# Fitting a minibinder to the strands of Protein U

The site on bacterial Protein U is built largely from β-strands, in which serines and threonines mingle with hydrophobic side chains. A partner here has to replace water around polar groups while also covering nonpolar surface. The starting design, a 63-residue minibinder, approaches this problem with one strand, two helices and their loops.

Target sequence: MSRFPSRSLLLTAAVSSLALGGTLWVKPALAGTATDNITVGANVPASCVINSQSIDFGAYNAGTGNPTSASLGVNCTTGASAVITLSQGSNADTGSTDAAPLRRMKLTTGNNYLSYNLYHDNSHSIVWGNTTDSGKPYTGAGTTQTFTVYAKMMQGVTSGAAAGSYSDTVVATITY

Starting binder: QEPYPASPAELDAIERQLDEQARRLEGPDDGTRRAAILIYGPMSPESRRRLEERLRRIQERRQ

Computed backbone of the complex, before any changes:
């Protein structure tokens, strides 16, 4: 009767050690990636450019009031919310207001005046004023856009209009 | 009808008015921009060019 206890148990333990050591050490999948979000932001401040302009009425014609127009060039950043207003001028009449200007040109060598106004429309019915509600709203497109300023002098001014050069200066303001 | 030529004295008066308005165009950098609109009656092409050149120079100083 020969007895061989415990030697078979030692062989079983050795096989188990070889199986575990080979496969668990090579799991590099956890070392590959860690990600996080980076938020990138920038602001483009609103900015506007408005150009000076002139309006030439020419020689006064009492029958027509010399209707004319000029183009006002404006460039605001894309998406800028802006309003263009026109001042009462340097020679405004009594009762003129920012909402409803009563504009005049003045004889350069005296105290004679020729009434005129500036309008949103070619029918000369909607005065372009110096308040938000009487101004021209616009949204910037990042390019030069033009706005027509319609102008007309008072009709029917006859005797008493002095000959000479008449002028006025209006401030155009863009608020954005 | 031909525009009246402005005399040297008339041009000087209008240029002083433009210079006055140029001072009023100055303001804080507060979300506004300003320009001058010159309105006038009869004027010769030469006088007109002189005044418009003055206006351009005023605007350039503000930019």
């Amino acid at each position: 009767m020969s007895r061989f206890p415990s030697r078979s148990l030692l062989l079983t333990a050795a096989v188990s050690s070889l199986a575990l050591g080979g496969t668990l050490w090579v799991k590099p999948a956890l070392a590959g990636t860690a990600t996080d979000n980076i938020t990138v932001g920038a602001n483009v401040p609103a900015s506007c450019v408005i150009n000076s302009q002139s309006i030439d009425f020419g020689a006064y014609n009492a029958g027509t009031g010399n209707p004319t127009s000029a183009s006002l060039g404006v460039n605001c950043t894309t998406g800028a919310s802006a309003v263009i207003t026109l001042s009462q001028g340097s020679n405004a009449d009594t009762g003129s207001t920012d909402a409803a200007p009563l504009r005049r040109m003045k004889l350069t060598t005296g105290n004679n005046y020729l009434s005129y106004n500036l309008y949103h429309d070619n029918s000369h019915s909607i005065v372009w004023g110096n308040t938000t509600d009487s101004g021209k709203p616009y949204t910037g497109a990042g390019t030069t856009q033009t706005f027509t300023v319609y102008a007309k002098m008072m009709q029917g001014v006859t005797s008493g209009a002095a000959a000479g050069s008449y002028s006025d200066t209006v401030v155009a303001t863009i608020t954005y | 009808q031909e525009p009246y030529p402005a005399s040297p004295a008339e041009l000087d008066a209008i240029e002083r008015q433009l210079d006055e308005q140029a001072r009023r165009l100055e303001g804080p950098d507060d979300g506004t921009r300003r320009a001058a609109i010159l309105i006038y009656g009869p004027m010769s092409p030469e006088s007109r060019r002189r005044l418009e050149e003055r206006l351009r120079r005023i605007q350039e100083r503000r930019q």

All structures and binding effects here come from computed models of the complex, not from measurements. Each variant is made from the running best and compared with it. Mutations are always in the binder, and target residues are labelled as such.

## E2→P and P28→A

Both loop residues, E2 and P28, lack lasting contact with the target. Predicted binding is essentially unchanged, and the starting design stays the running best. Neither replacement engages the target, which probably explains the indifference, although binder Y4 now rests against target S165.

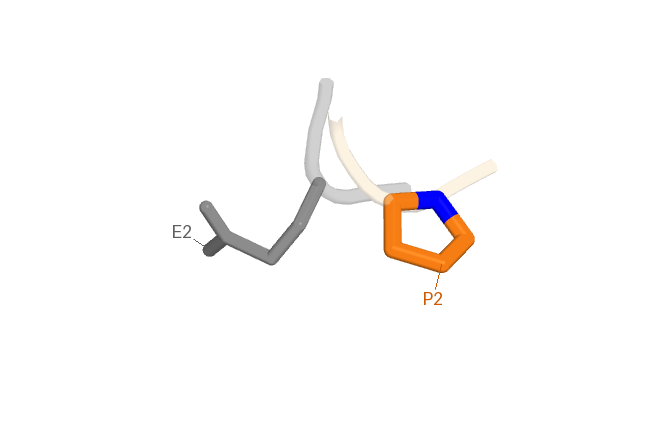
E2→P, with no target residue near enough to draw; close-ups show old side chains in gray, new ones in orange and target residues in blue. Each close-up shows one of several predicted models, with close polar atoms joined by dashes; a bond that most other predictions lack is treated as absent in the text.

## L38→K and G41→K

In the binder's strand, L38 makes backbone hydrogen bonds with target Q53 and I55, and G41 does so with target Y166. The two lysines are predicted to weaken binding, and both are dropped. The model cannot place this binder reliably. A long, charged side chain may fit poorly where glycine sat, but either mutation could be responsible.

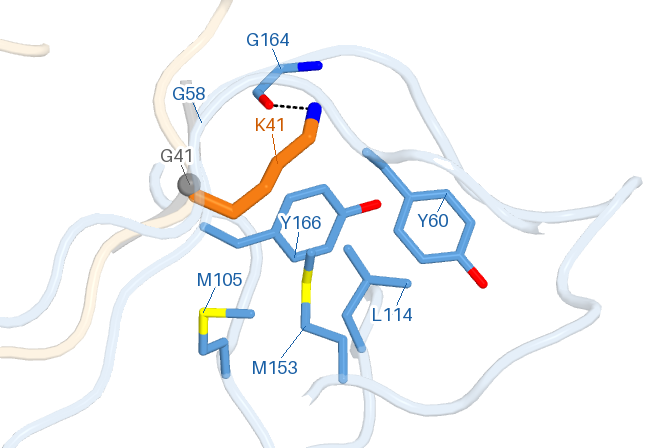
G41→K among target G58, Y60, M105, L114, M153 and Y166.

## A35→Y

Strand residue A35 nestles against target I50, N51 and S52 and pairs its backbone with target A172. Tyrosine is predicted to destabilize the complex, so alanine stays. No dependable binding arrangement emerges, plausibly because a space suited to a methyl group cannot hold an aromatic ring.

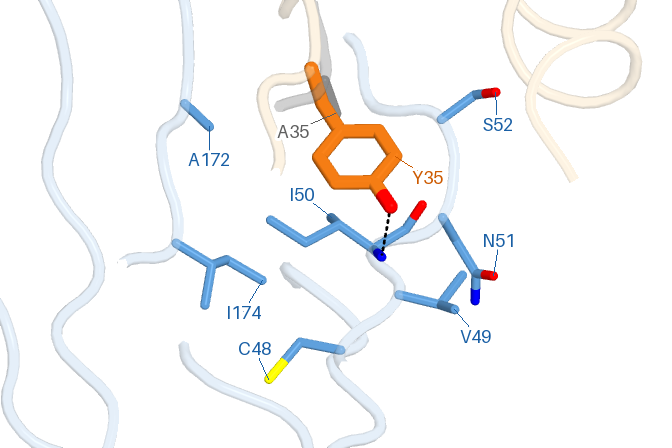
A35→Y beside target I50, N51, S52 and A172.

## A6→P

A6, in the N-terminal loop, only grazes target S165. Proline makes no appreciable difference to predicted binding and is not kept. It grazes the same serine, while binder L38 gains contact with target S54. The position seems too peripheral for this swap to matter.

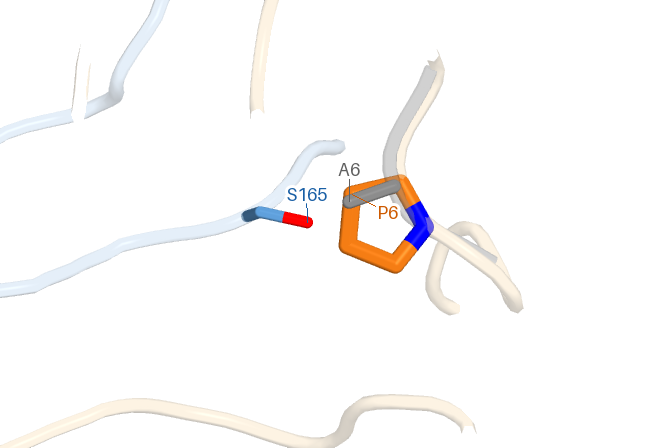
A6→P near target S165.

## P3→L, Q21→L and A36→P

Loop residue P3 has no persistent target contact. Q21, in the first helix, hydrogen-bonds to target S90 and lies against target T169. Strand residue A36 uses its backbone to bond with target S52 and Q53. Together, the mutations are predicted to stabilize the complex greatly, and all three enter the running best.

L3 reaches target Y60, L114 and Y166, while L21 covers target T169 and V171. P36 gives up the bond to target S52 but sits against that residue and stays paired with target Q53. Extra nonpolar burial and a stiffer strand are plausible reasons, though no single mutation can take the credit.

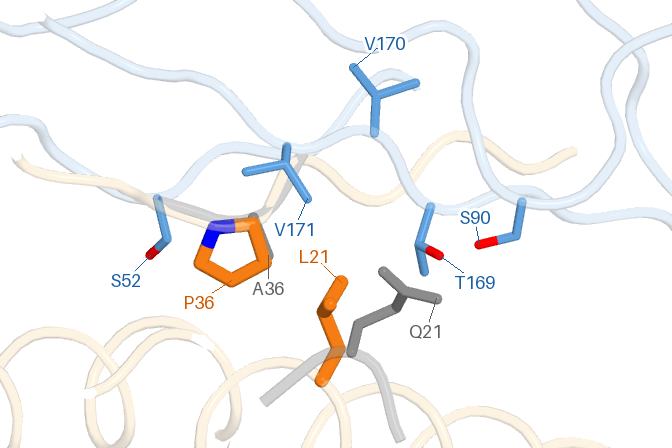
A36→P and Q21→L with target S52, S90, T169, V170 and V171.

## Y40→F, G41→N and Q59→A

Y40 pairs its backbone with target I55 and F57 and touches target S54, I55, D56 and S167. G41 pairs with target Y166, and Q59, in the second helix, hydrogen-bonds to target N51 and the backbone of target S52. This combination is predicted to weaken binding sharply and is discarded.

F40 keeps the pairing but touches fewer residues, and A59 of the binder no longer holds the target. N41 stays paired, bonds to the backbone of target G58 and presses into target F57, M105 and M153. Burying an amide among these nonpolar groups may be costly, as may losing the glutamine's bonds.

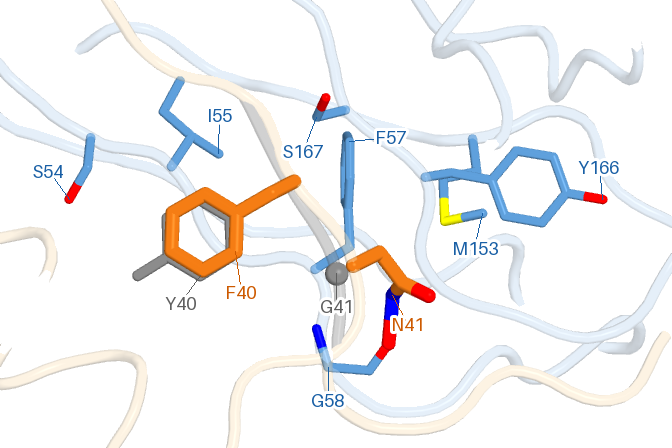
Y40→F and G41→N with target S54, I55, F57, G58, M153, Y166 and S167.

## G31→T

G31, just ahead of the strand, pairs its backbone with target Y176. The threonine variant is predicted to destabilize the complex, and glycine is retained. The pairing survives and binder R33 gains contacts with target I174 and Y176, but binder D29 loses its hydrogen bond to that tyrosine. A β-branched side chain may restrict the loop's shape.

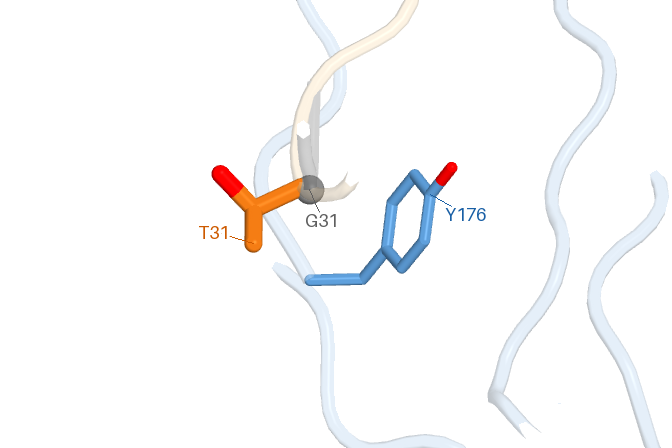
G31→T next to target Y176.

## R34→F and Q59→N

Strand residue R34 lies across target V171 and T173, while Q59 bonds to target N51 and S52. Predicted binding weakens, so neither mutation is carried forward. F34 covers the same residues as arginine. N59 still bonds to the backbone of target S52 but loses the hydrogen bond to target N51. Its shorter reach may contribute, although the two effects are not separated.

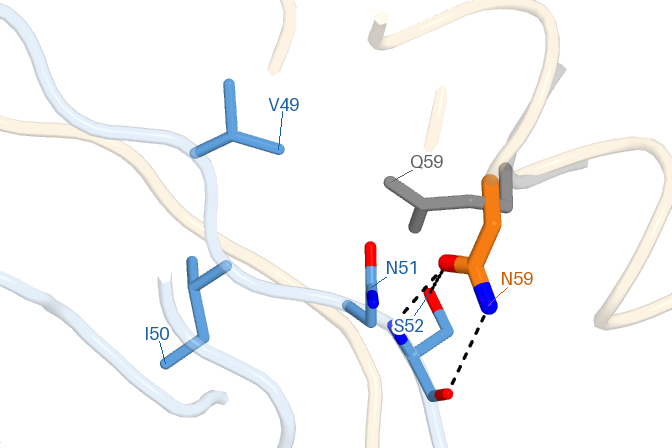
Q59→N beside target V49, I50, N51 and S52.

## I39→P

I39 sits against target I55, F57, M105, Y116 and D168, and its backbone pairs with that aspartate. Proline is predicted to destabilize the complex severely and is rejected. The binder's placement becomes uncertain. Proline lacks both a backbone NH and isoleucine's reach, so it probably disrupts pairing and hydrophobic packing at once.

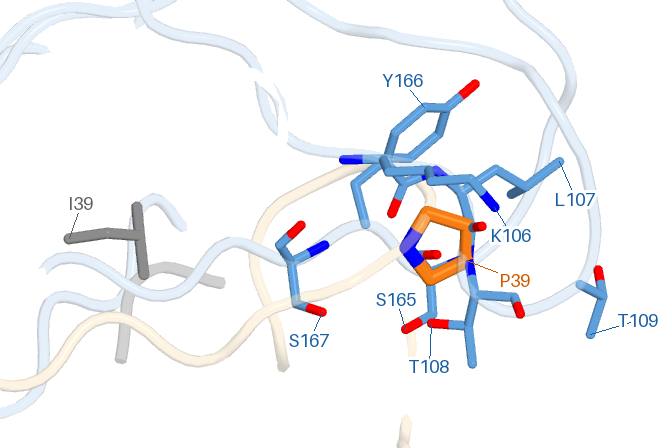
I39→P, with the variant overlaid on the earlier design's pose, near target K106, L107, T108, Y166 and S167.

## L3→A and R34→N

L3 contacts target Y60, L114 and Y166, and R34 spans target V171 and T173. Shortening both is predicted to weaken binding, leaving the running best in place. A3 loses touch with the target, whereas N34 keeps both neighbours and adds a hydrogen bond to target T173. Lost leucine packing is a likely cause, but both variants that replace R34 fare worse, so the arginine may matter too.

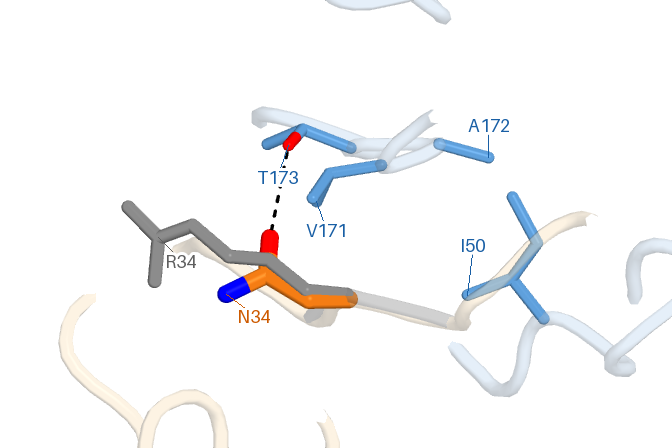
R34→N with target I50, V171, A172 and T173.

## P36→H

P36 rests on target S52 and pairs with target Q53. With histidine, a large destabilization of the complex is predicted, and proline stays. The model finds no trustworthy fit. Since alanine and proline are both accommodated here, histidine's bulk is a plausible obstacle.

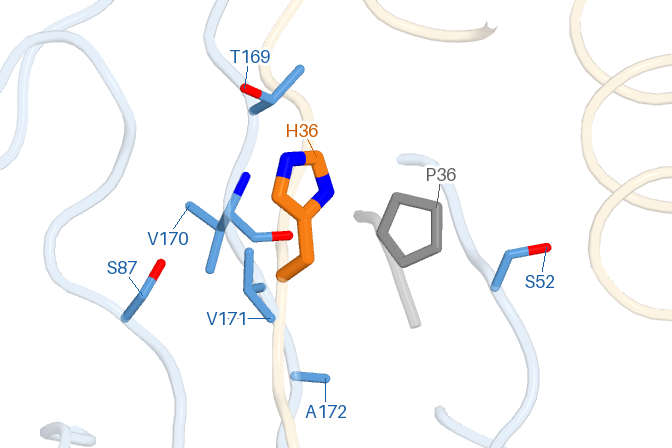
P36→H, with the variant overlaid on the earlier design's pose, near target S52, S87, T169, V171 and A172.

## E2→P and Y40→T

E2 now brushes target A163 and G164. Y40 pairs with target I55 and F57 and also touches target S54, D56 and S167. The two mutations are predicted to strengthen binding, and both join the running best.

P2 merely skims target A59, and binder L3 now lies on target G58 and A59. T40 preserves the pairing and hydrogen-bonds to target D56. Threonine suits a strand and offers a hydroxyl close to the backbone. It is the likelier contributor, since the earlier variant containing E2→P is neutral, but it is not tested alone.

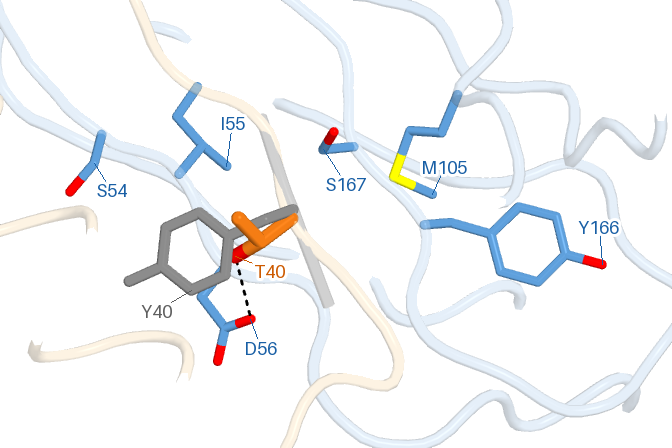
Y40→T among target S54, I55, D56, M105, Y166 and S167.

## L3→F

L3 covers target G58 and A59. Phenylalanine here is predicted to weaken binding and is not adopted. The ring touches the same two residues, so the contacts do not explain the difference.

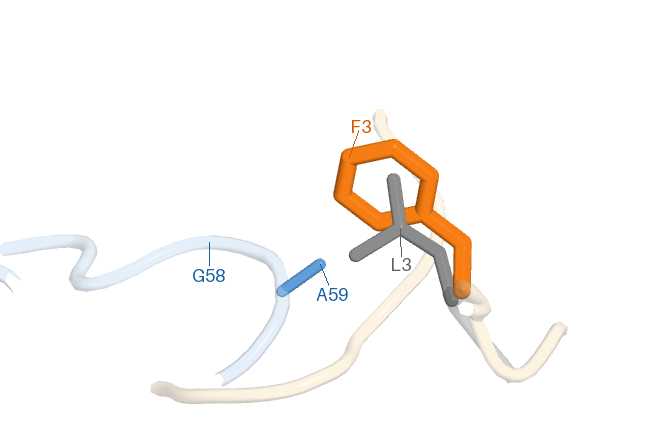
L3→F against target G58 and A59.

## T40→K

T40 hydrogen-bonds to target D56 and pairs with target I55 and F57. Lysine is predicted to destabilize the complex, so threonine remains. K40 keeps the pairing and forms a salt bridge with target D56, but binder Q1, L3 and Y4 lose contacts with target A59, G58 and S165, respectively. An exposed charge pair may not repay the loosening of that loop.

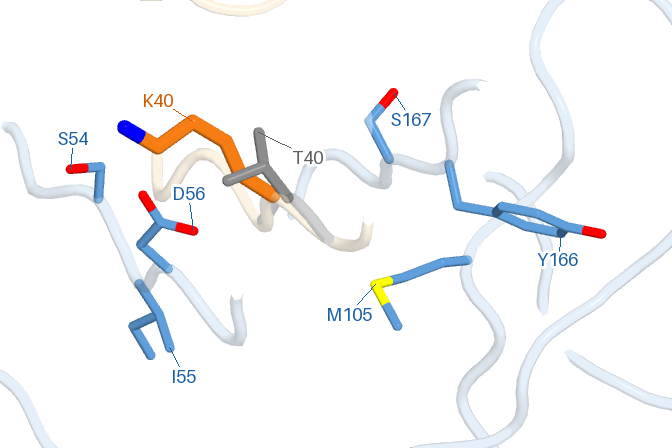
T40→K with target S54, I55, D56, M105, Y166 and S167.

## L21→N and L38→G

L21 covers target T169 and V171, while L38 touches target S54 and pairs with target Q53 and I55. The predicted result is much weaker binding, and both leucines are retained. No reliable complex is obtained. Asparagine removes nonpolar cover and glycine tends to loosen a strand, so either could be at fault.

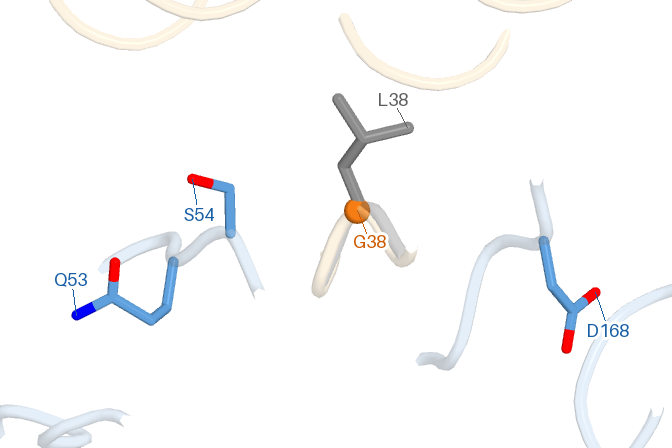
L38→G near target Q53, S54 and D168.

## P42→G

P42, just beyond the strand, leans on target Y166. Glycine is predicted to stabilize the complex, and this variant becomes the running best. G42 forms a backbone hydrogen bond with target G58, although binder E10 loses contact with target T109. Glycine's flexibility and free NH probably let the pairing extend further.

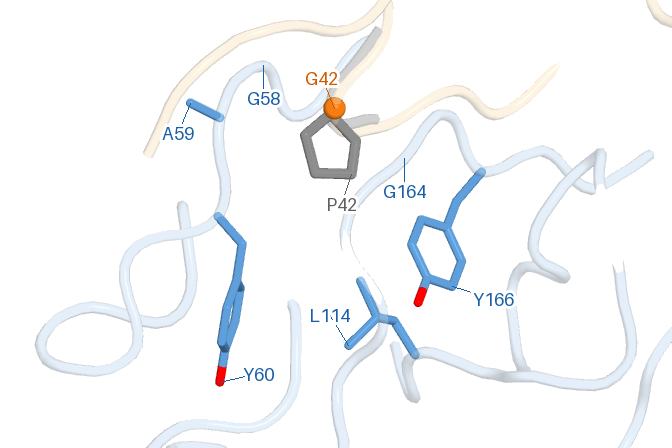
P42→G among target G58, A59, Y60, L114 and Y166.

## Y4→F and G42→P

Loop residue Y4 touches target A163 and G164 and bonds through its backbone to target S165. G42 pairs with target G58. This variant is predicted to weaken binding and is set aside. F4 keeps the tyrosine's contacts, while P42 returns to target Y166 and forfeits the bond to target G58. Undoing the previous mutation could account for the loss.

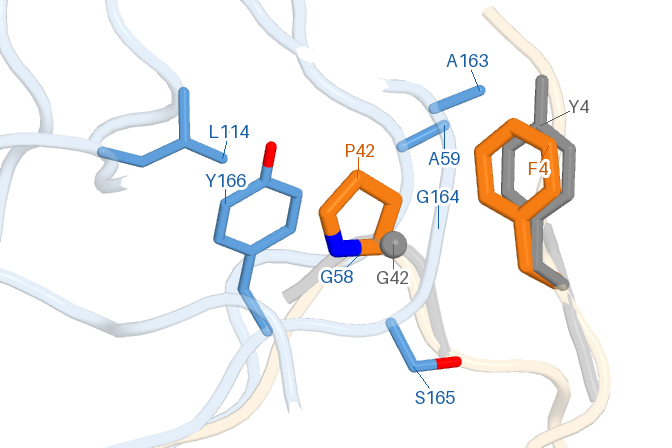
G42→P and Y4→F with target G58, A59, A163, G164, S165 and Y166.

## Q17→T and G42→P

Q17, in the first helix, has no stable target contact in the running best, and G42 pairs with target G58. The complex is predicted to be strongly destabilized, so neither mutation is kept.

The binder shifts, and its Q1 and L3 leave target G58 and A59. T17 only brushes target T169, while P42 touches target L114 and pairs with target Y166. Threonine's poor helix propensity may compound the cost of restoring proline.

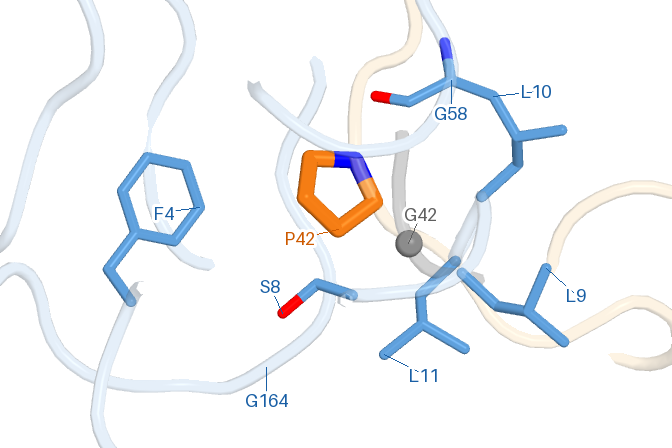
G42→P, with the old binder overlaid on the new pose, near target F4, S8, L9, L10, L11, G58 and G164.

## G31→V

G31 still pairs with target Y176. Valine is predicted to weaken binding, and glycine stays. As with threonine, the pairing persists while binder D29 loses its bond to target Y176. The shared result suggests that this loop tolerates β-branching poorly, whether the side chain is polar or not.

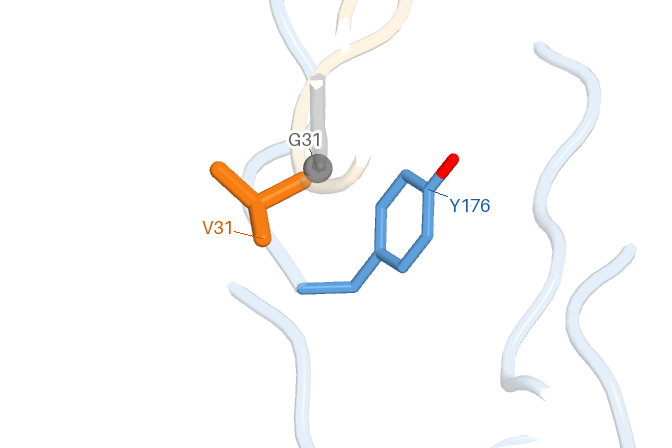
G31→V beside target Y176.

## What the target wants from a binder

The best design overall carries E2→P, P3→L, Q21→L, A36→P, Y40→T and P42→G. Its interface is modelled with confidence, and it is predicted to bind far more strongly than the starting design.

Final binder: QPLYPASPAELDAIERQLDELARRLEGPDDGTRRAPILITGGMSPESRRRLEERLRRIQERRQ

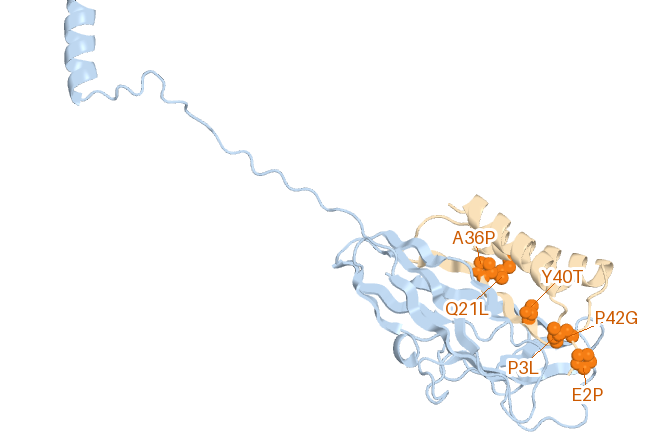
The final complex, with the target in pale blue, the binder in pale orange and side chains that differ from the start as orange spheres.

Above all, the predictions favor a binder strand that pairs on both sides, with target residues 53–58 and 166–176. Along it, they favor compact residues at A35 and P36, hydrophobic side chains at I37 and I39, and a short hydrogen-bonding side chain at T40, facing target D56. Glycine is preferred at binder positions 31 and 42. G41, L38 and R34 also appear worth keeping, though they are changed only in combinations.

Around the strand, the favored design places L3 on target G58 and A59, L21 over target T169 and V171, and Q59 within bonding reach of target N51 and S52. The predictions argue against bulky rings at binder positions 35 and 36, proline at 39 or 42, β-branching at 31 and lysine at 40. An added salt bridge or hydrogen bond is no guarantee of stronger predicted binding when contacts elsewhere are lost.